Engineer: A phenylalanine on a loop marks this site on an ABC transporter ATP-binding/permease protein from an unclassified Variovorax.

The target sequence, possibly a single domain, is: MPTLILTMLEGRTQSVAFTLKPGRNTLGRSGRNDVVLDSLFTSREHAAIVVEAAFTTLSDLGSQNGSFVNGERVETQVLVEGDVIRLGGCELRFVSDNQQFSEVEARGPSSVPNWLSDEGREHAPTAPDVPAGPRKVSPS

The starting minibinder, 66 residues long, is: SRIARIRRKIRRLEALLDMLIRRYERRRAQGDDSREHRDEMRTLEASIERLRGMLSEARRELEAAQ

The two are predicted to dock like this:
């Protein structure tokens, strides 16, 4: 499941993760959204992220301040790993760990960041599948 | 600029589409007859068609901006 990590709220550093559901996820200041962003500069219904089987798309919903991906204003944009999304006063990072995922081996422990290490994953510590290809397949 | 923005959007769609087509071809070449394989093939086909539509629309947008 793709994840959004809220990294900044009105200039203040954050570290809040939101797991996106399959299909449509709304984002905005209103409590009715799937992802509630508590910023006055974010519209009540600001953007939607649609999670499909092989890719994820961001669409602006006519927001007052616009939606931005990597500093560029967008109306509709396919998201890729590591994209930085700005919705008014909120900045989020897109993590696509089940779509265009390049295999990342979780073997060498010590100098990896928490998001790559077993100790840093409170509930998914071991055995994300060993990357080397899920099964022995014919040549690609 | 608007043209540069549209061109970057097109390049992102093209890169993703190329990745999915290559994944589709690799999965097709495996010759697997399982239900999971057929379901994955249908999913990839649907995703590829959606991306082609998005790419076609972005290309029309670029032509209109030029």
């Amino acid at each position: 499941m793709p994840t959004l990590i809220l990294t900044m709220l009105e200039g203040r550093t954050q570290s809040v993760a939101f797991t996106l559901k399959p299909g449509r996820n709304t984002l905005g200041r209103s409590g009715r959204n799937d992802v509630v962003l508590d910023s006055l500069f974010t519209s009540r219904e600001h953007a939607a992220i649609v999670v499909e089987a092989a890719f994820t798309t961001l669409s602006d919903l006519g927001s007052q301040n616009g939606s931005f991906v990597n500093g560029e204003r967008v109306e509709t944009q396919v998201l890729v790993e590591g994209d930085v999304i700005r919705l008014g006063g909120c900045e989020l990072r897109f993590v696509s760990d089940n779509q265009q995922f390049s295999e990342v081996e979780a073997r060498g422990p010590s100098s990896v960041p928490n998001w790559l290490s077993d100790e840093g994953r409170e509930h998914a510590p071991t055995a994300p599948d060993v990357p080397a290809g899920p099964r022995k397949v014919s040549p690609s | 600029s608007r043209i540069a923005r549209i061109r970057r959007k097109i390049r992102r769609l093209e890169a993703l589409l190329d990745m999915l087509i290559r994944r589709y071809e690799r999965r097709r070449a495996q010759g697997d007859d399982s239900r999971e394989h057929r379901d994955e093939m249908r999913t990839l086909e649907a995703s590829i068609e959606r991306l082609r539509g998005m790419l076609s629309e972005a290309r029309r947008e670029l032509e209109a901006a030029q």

How do they meet?

Analyst: Every structure and binding outcome here is a computed prediction, not a measurement. The phenylalanine is target F55, and around it sit binder L16 from helix 1 and S47, R50, L51 and M54 from helix 2. Binder L13 and L16 touch target V78, and binder L20 meets target A54. Binder R8, R12 and R50 form salt bridges with target E72, D83 and E52, respectively.

Engineer: Call the best design so far the template. What does the binder mutation A29Y do to it?

Analyst: Predicted affinity is about the same, so the template stays. The pose shifts, but neither alanine nor tyrosine at this helix 1 position makes lasting contact with the target.

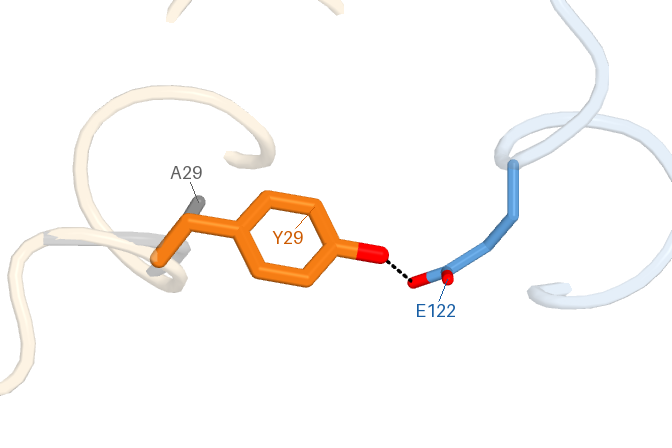
A29Y near target E122, with the old binder laid onto the new pose; the old side chain is gray, the new one orange and target residues blue. Only one of the repeated predictions is pictured each time, with dashes for its possible hydrogen bonds; the text goes by what most predictions agree on, which may be fewer bonds.

Engineer: What about R26K, R27H and A29D together?

Analyst: The variant performs much like the template in silico and is not kept. These helix 1 positions have no stable target partner before or after, although the pose moves. That may be why this stretch tolerates a loss of positive charge.

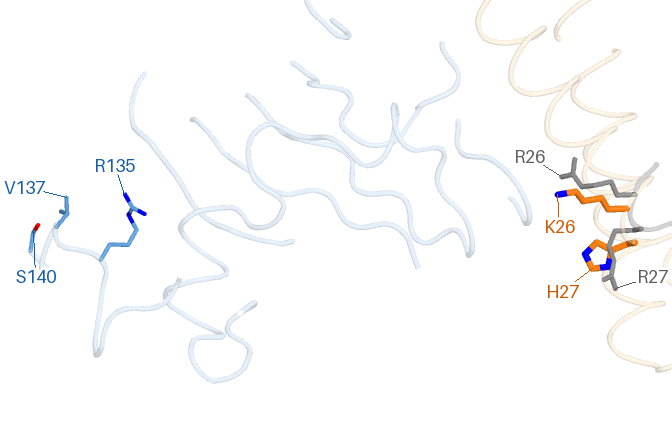
R26K and R27H, shown with target R135, V137 and S140.

Engineer: The next step combines R8L, R26L and R50A. How does it fare?

Analyst: It is predicted to weaken binding and is dropped. No reliable pose emerges. Leucine and alanine cannot form the salt bridges that binder R8 and R50 make with target E72 and E52, and alanine has little reach toward target F55. Those losses are plausible causes, but no mutation is isolated.

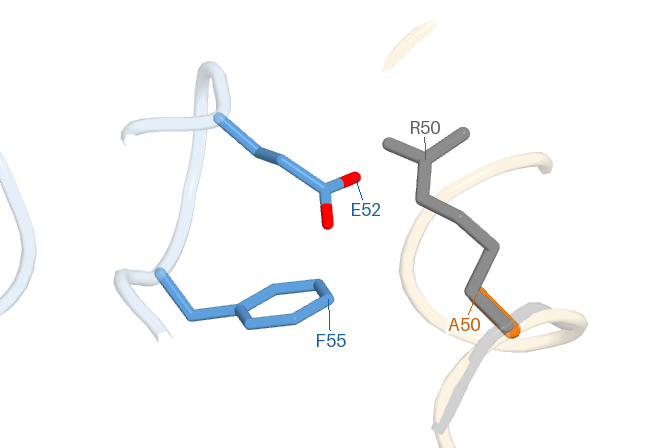
R50A laid onto the template's pose, beside target E52 and F55.

Engineer: And M54G alone?

Analyst: Predicted affinity is far lower, so M54 stays. In the template this methionine lies against the ring of target F55. The variant's placement is uncertain, but glycine probably costs both that nonpolar packing and some stability in helix 2, since it has no side chain and loosens the backbone.

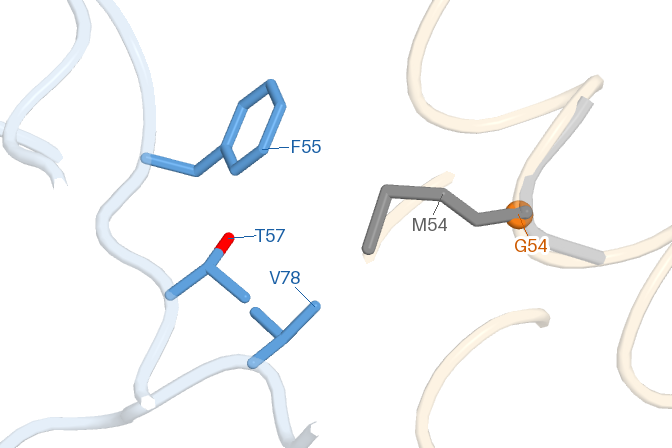
M54G laid onto the template's pose, with target F55, T57 and V78.

Engineer: What happens with R5K, R12T and R50H?

Analyst: The combination is far inferior by the score and is discarded, with no dependable pose. In the template, binder R5 touches target E72, while binder R12 lies against target Q77 and V80, hydrogen-bonds to the V78 backbone and pairs with D83. Short, neutral threonine is unlikely to replace all that. Histidine, also mostly neutral, may be a poor partner for target E52.

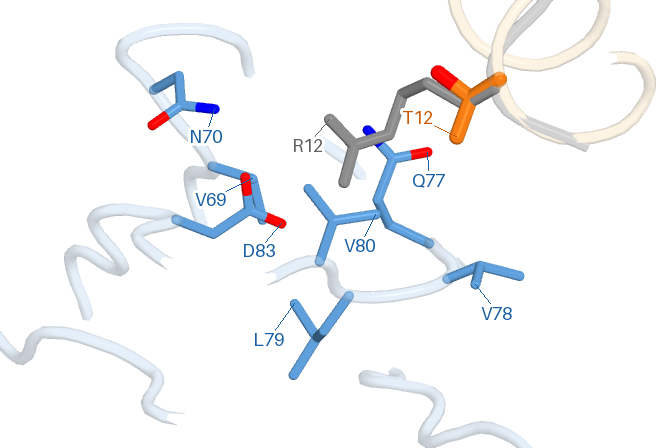
R12T laid onto the template's pose, among target residues including Q77, V78, V80 and D83.

Engineer: How about M19R, R23L and E63A?

Analyst: This variant outperforms the template in silico and replaces it, carrying all three mutations forward. Binder R23 has no lasting partner, whereas L23 rests against target F101. The pose shifts, bringing binder T43 and L44 on helix 2 against F101 too, while binder R12 leaves target V80. Binder position 19 only grazes the target, at Q100 before and E103 after, and position 63 stays unengaged. A nonpolar patch around F101 is a reasonable explanation, though leucine cannot take sole credit.

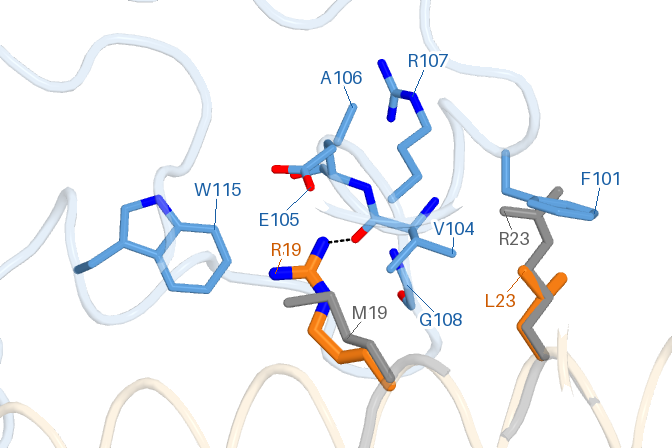
M19R and R23L, with the old binder laid onto the new pose, near target residues including F101, V104 and W115.

Engineer: From that template, what do K9A, R11K and R50G do?

Analyst: They are predicted to weaken binding greatly, and none is kept. The pose is unresolved. In the template, binder K9 only brushes target T76 and Q77, and binder R11 has no regular partner. Glycine at 50 gives up the arginine that engages target E52 and F55, making it a suspect, although the other mutations may contribute.

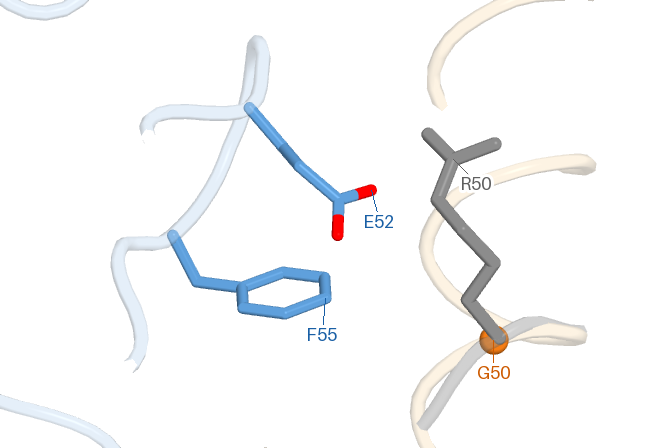
R50G laid onto the template's pose, next to target E52 and F55.

Engineer: And the step with R5V, L20K and L44K?

Analyst: It underperforms by a wide margin in silico, yields no trustworthy pose and is set aside. Binder L20 and L44 cover target A54 and F101, so the lysines would bring charge onto nonpolar surfaces. Valine also replaces R5, which in this template touches target E72 and hydrogen-bonds to the R73 backbone. Any of these could matter.

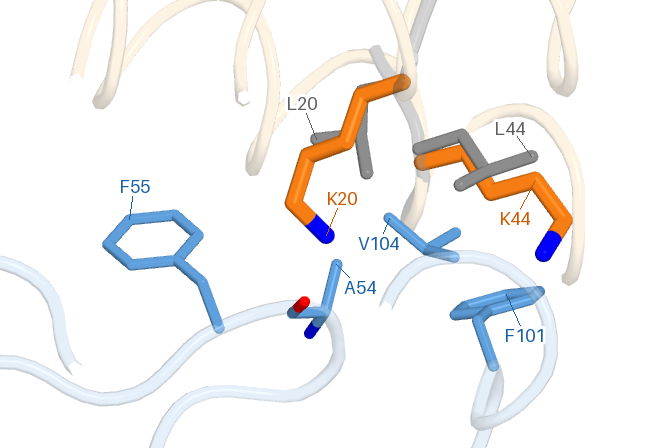
L20K and L44K laid onto the template's pose, with target A54, F55, F101 and V104.

Engineer: What does L16F do?

Analyst: Predicted affinity is lower, and leucine remains. L16 on helix 1 sits against target F55 and V78; phenylalanine keeps both and adds V80 as the pose shifts. The contacts alone do not explain the decline, though the rigid ring may fit this space less comfortably.

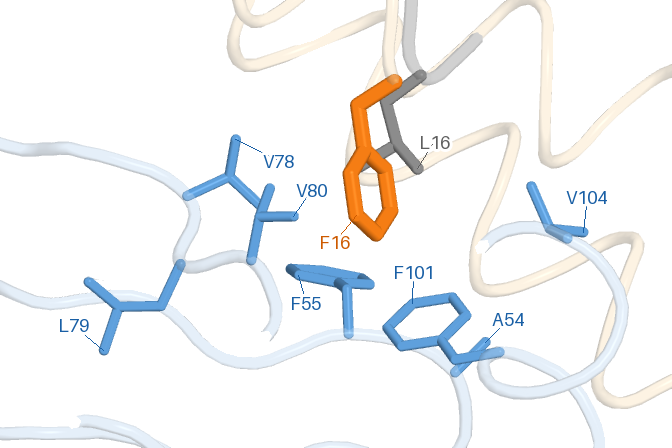
L16F among target residues including F55, V78 and V80.

Engineer: What about K9Y?

Analyst: Predicted affinity is far higher, and this becomes the template. Where lysine only skims target T76 and Q77, tyrosine settles against both, its broad ring probably suiting the surface of that strand. In the shifted pose, binder R5 gains packing with target R73 and V74 and a salt bridge with E75. Meanwhile, binder L16 loses its packing with target V78, as does binder S47 with target F55.

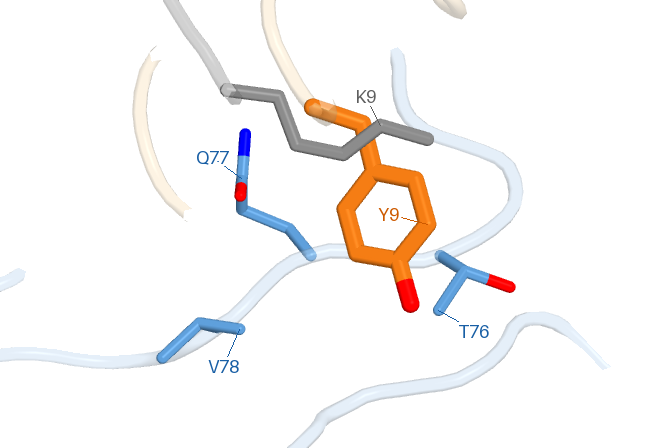
K9Y beside target T76, Q77 and V78.

Engineer: How does L20D compare?

Analyst: By the score it is far inferior, so L20 is retained. Leucine covers the methyl group of target A54. The variant has no convincing pose, plausibly because aspartate would have to shed water there without a positive partner to compensate.

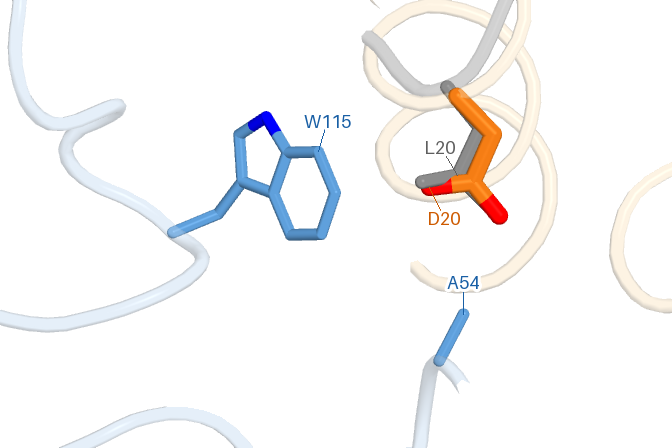
L20D laid onto the template's pose, with target A54 and W115.

Engineer: And S47V, on helix 2?

Analyst: It is predicted to weaken binding sharply, and serine stays. S47 makes only glancing contact with target A53, A54 and F55, and the variant cannot be placed reliably, so the contacts give no clear reason. Branched valine may crowd that loop or sit poorly in the helix.

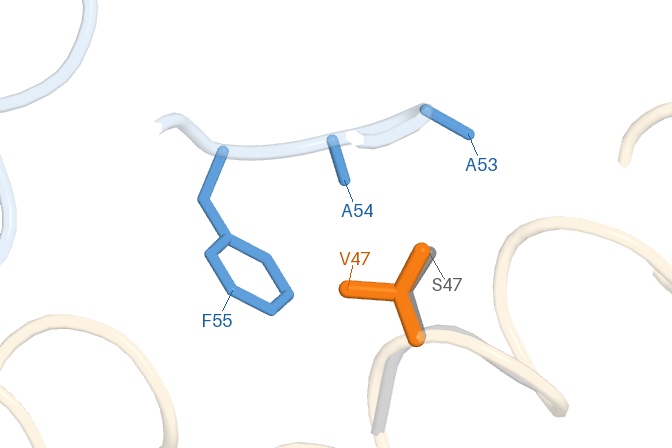
S47V laid onto the template's pose, by target A53, A54 and F55.

Engineer: What comes of Y9S?

Analyst: It underperforms heavily in silico, leaving the template unchanged. Serine merely grazes target Q77, where tyrosine lies across T76 and Q77. The pose shifts and binder S47 regains target F55, but binder R5 loses its hold on target R73, V74 and E75. This suggests that the tyrosine also helps position the start of helix 1.

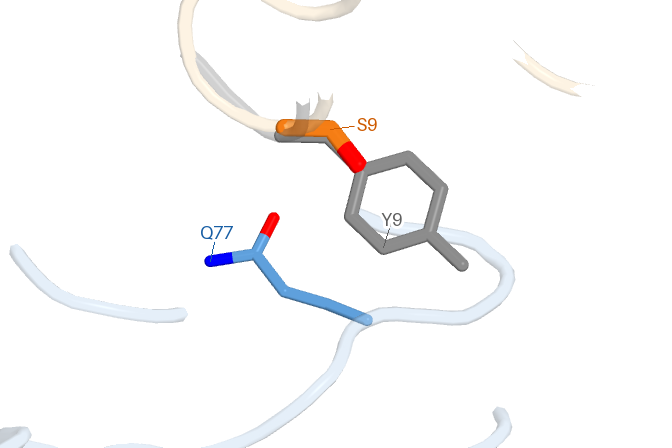
Y9S near target Q77, with the old binder laid onto the new pose.

Engineer: What is the result for R12A?

Analyst: Much lower predicted affinity, so R12 stays. There is no credible pose, but alanine cannot reproduce arginine's packing on target Q77, hydrogen bond to the V78 backbone or salt bridge with D83. This step isolates the importance of R12, though not which of its interactions matters most.

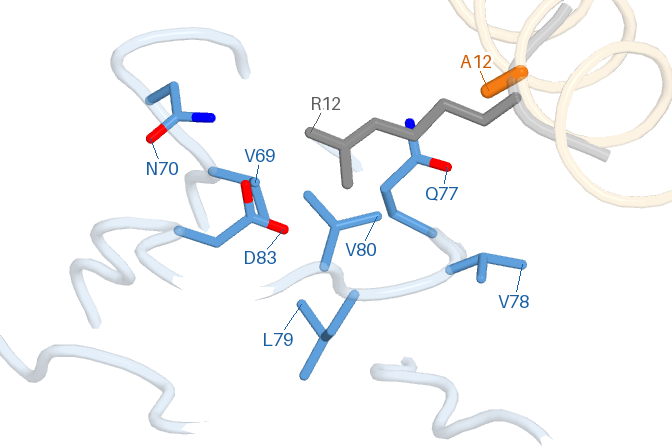
R12A laid onto the template's pose, among target residues including Q77, V78 and D83.

Engineer: How do Y9Q, L16W and R50H fare together?

Analyst: They are far inferior by the score and are not adopted. The pose is uncertain. Glutamine removes the ring facing target T76 and Q77, tryptophan adds bulk beside target F55, and histidine probably forfeits the salt bridge with target E52. Their effects cannot be separated.

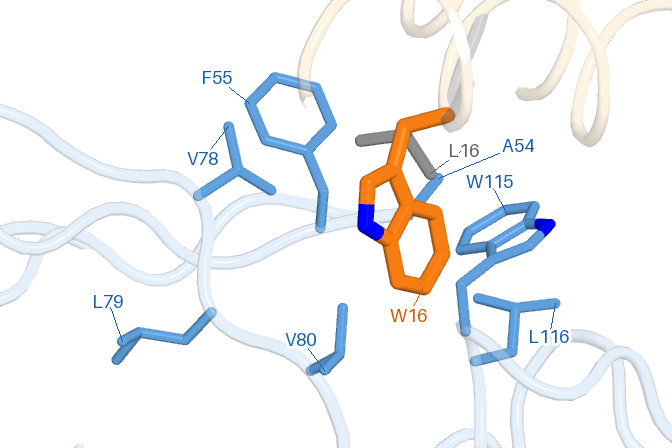
L16W laid onto the template's pose, with target residues including A54, F55, V78 and V80.

Engineer: And Y9H?

Analyst: It is predicted to weaken binding greatly, so tyrosine stays. In a shifted pose, histidine keeps the packing on target T76 but not on Q77. An aromatic ring alone appears insufficient: lysine, serine and histidine all fall short of tyrosine here, perhaps because none covers both residues as well.

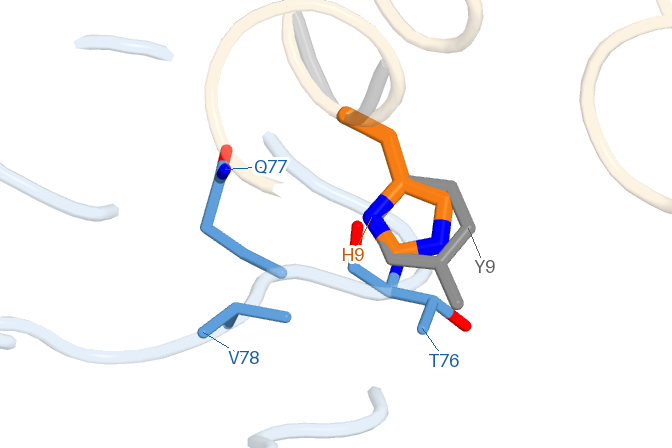
Y9H beside target T76, Q77 and V78, with the old binder laid onto the new pose.

Engineer: Which design is best overall?

Analyst: The one carrying K9Y, M19R, R23L and E63A. It far outperforms the starting design in silico, and its interface is predicted with confidence.

Its sequence is: SRIARIRRYIRRLEALLDRLIRLYERRRAQGDDSREHRDEMRTLEASIERLRGMLSEARRELAAAQ

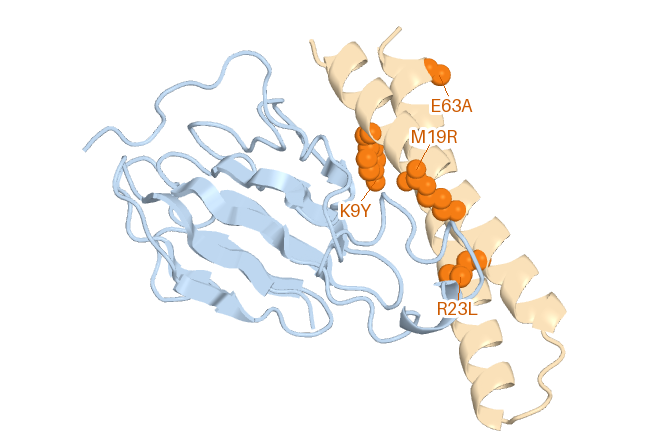
The whole final complex, with the target pale blue, the binder pale orange and the side chains that differ from the start as orange spheres.

Engineer: What does this target want from a binder?

Analyst: The predictions favor tyrosine at binder position 9, spanning target T76 and Q77, and arginine at 12, reaching target D83 and the V78 backbone. They also favor nonpolar cover for the target's A54 and F55 loop from binder L16, L20 and M54, with a small serine at 47. Single mutations support each of these choices.

Arginine at binder position 50, against target E52 and F55, looks favorable too, as do binder R5 and R8 opposite target E75 and E72, and binder L23 and L44 around target F101. That evidence comes from combined mutations. Binder L13, T43 and L51 meet target V78, F101 and F55, respectively, but are never varied.

The predictions disfavor charge on the nonpolar patches, shortening the salt-bridging arginines, glycine at 54, smaller side chains at 9, and extra bulk at 16 or 47.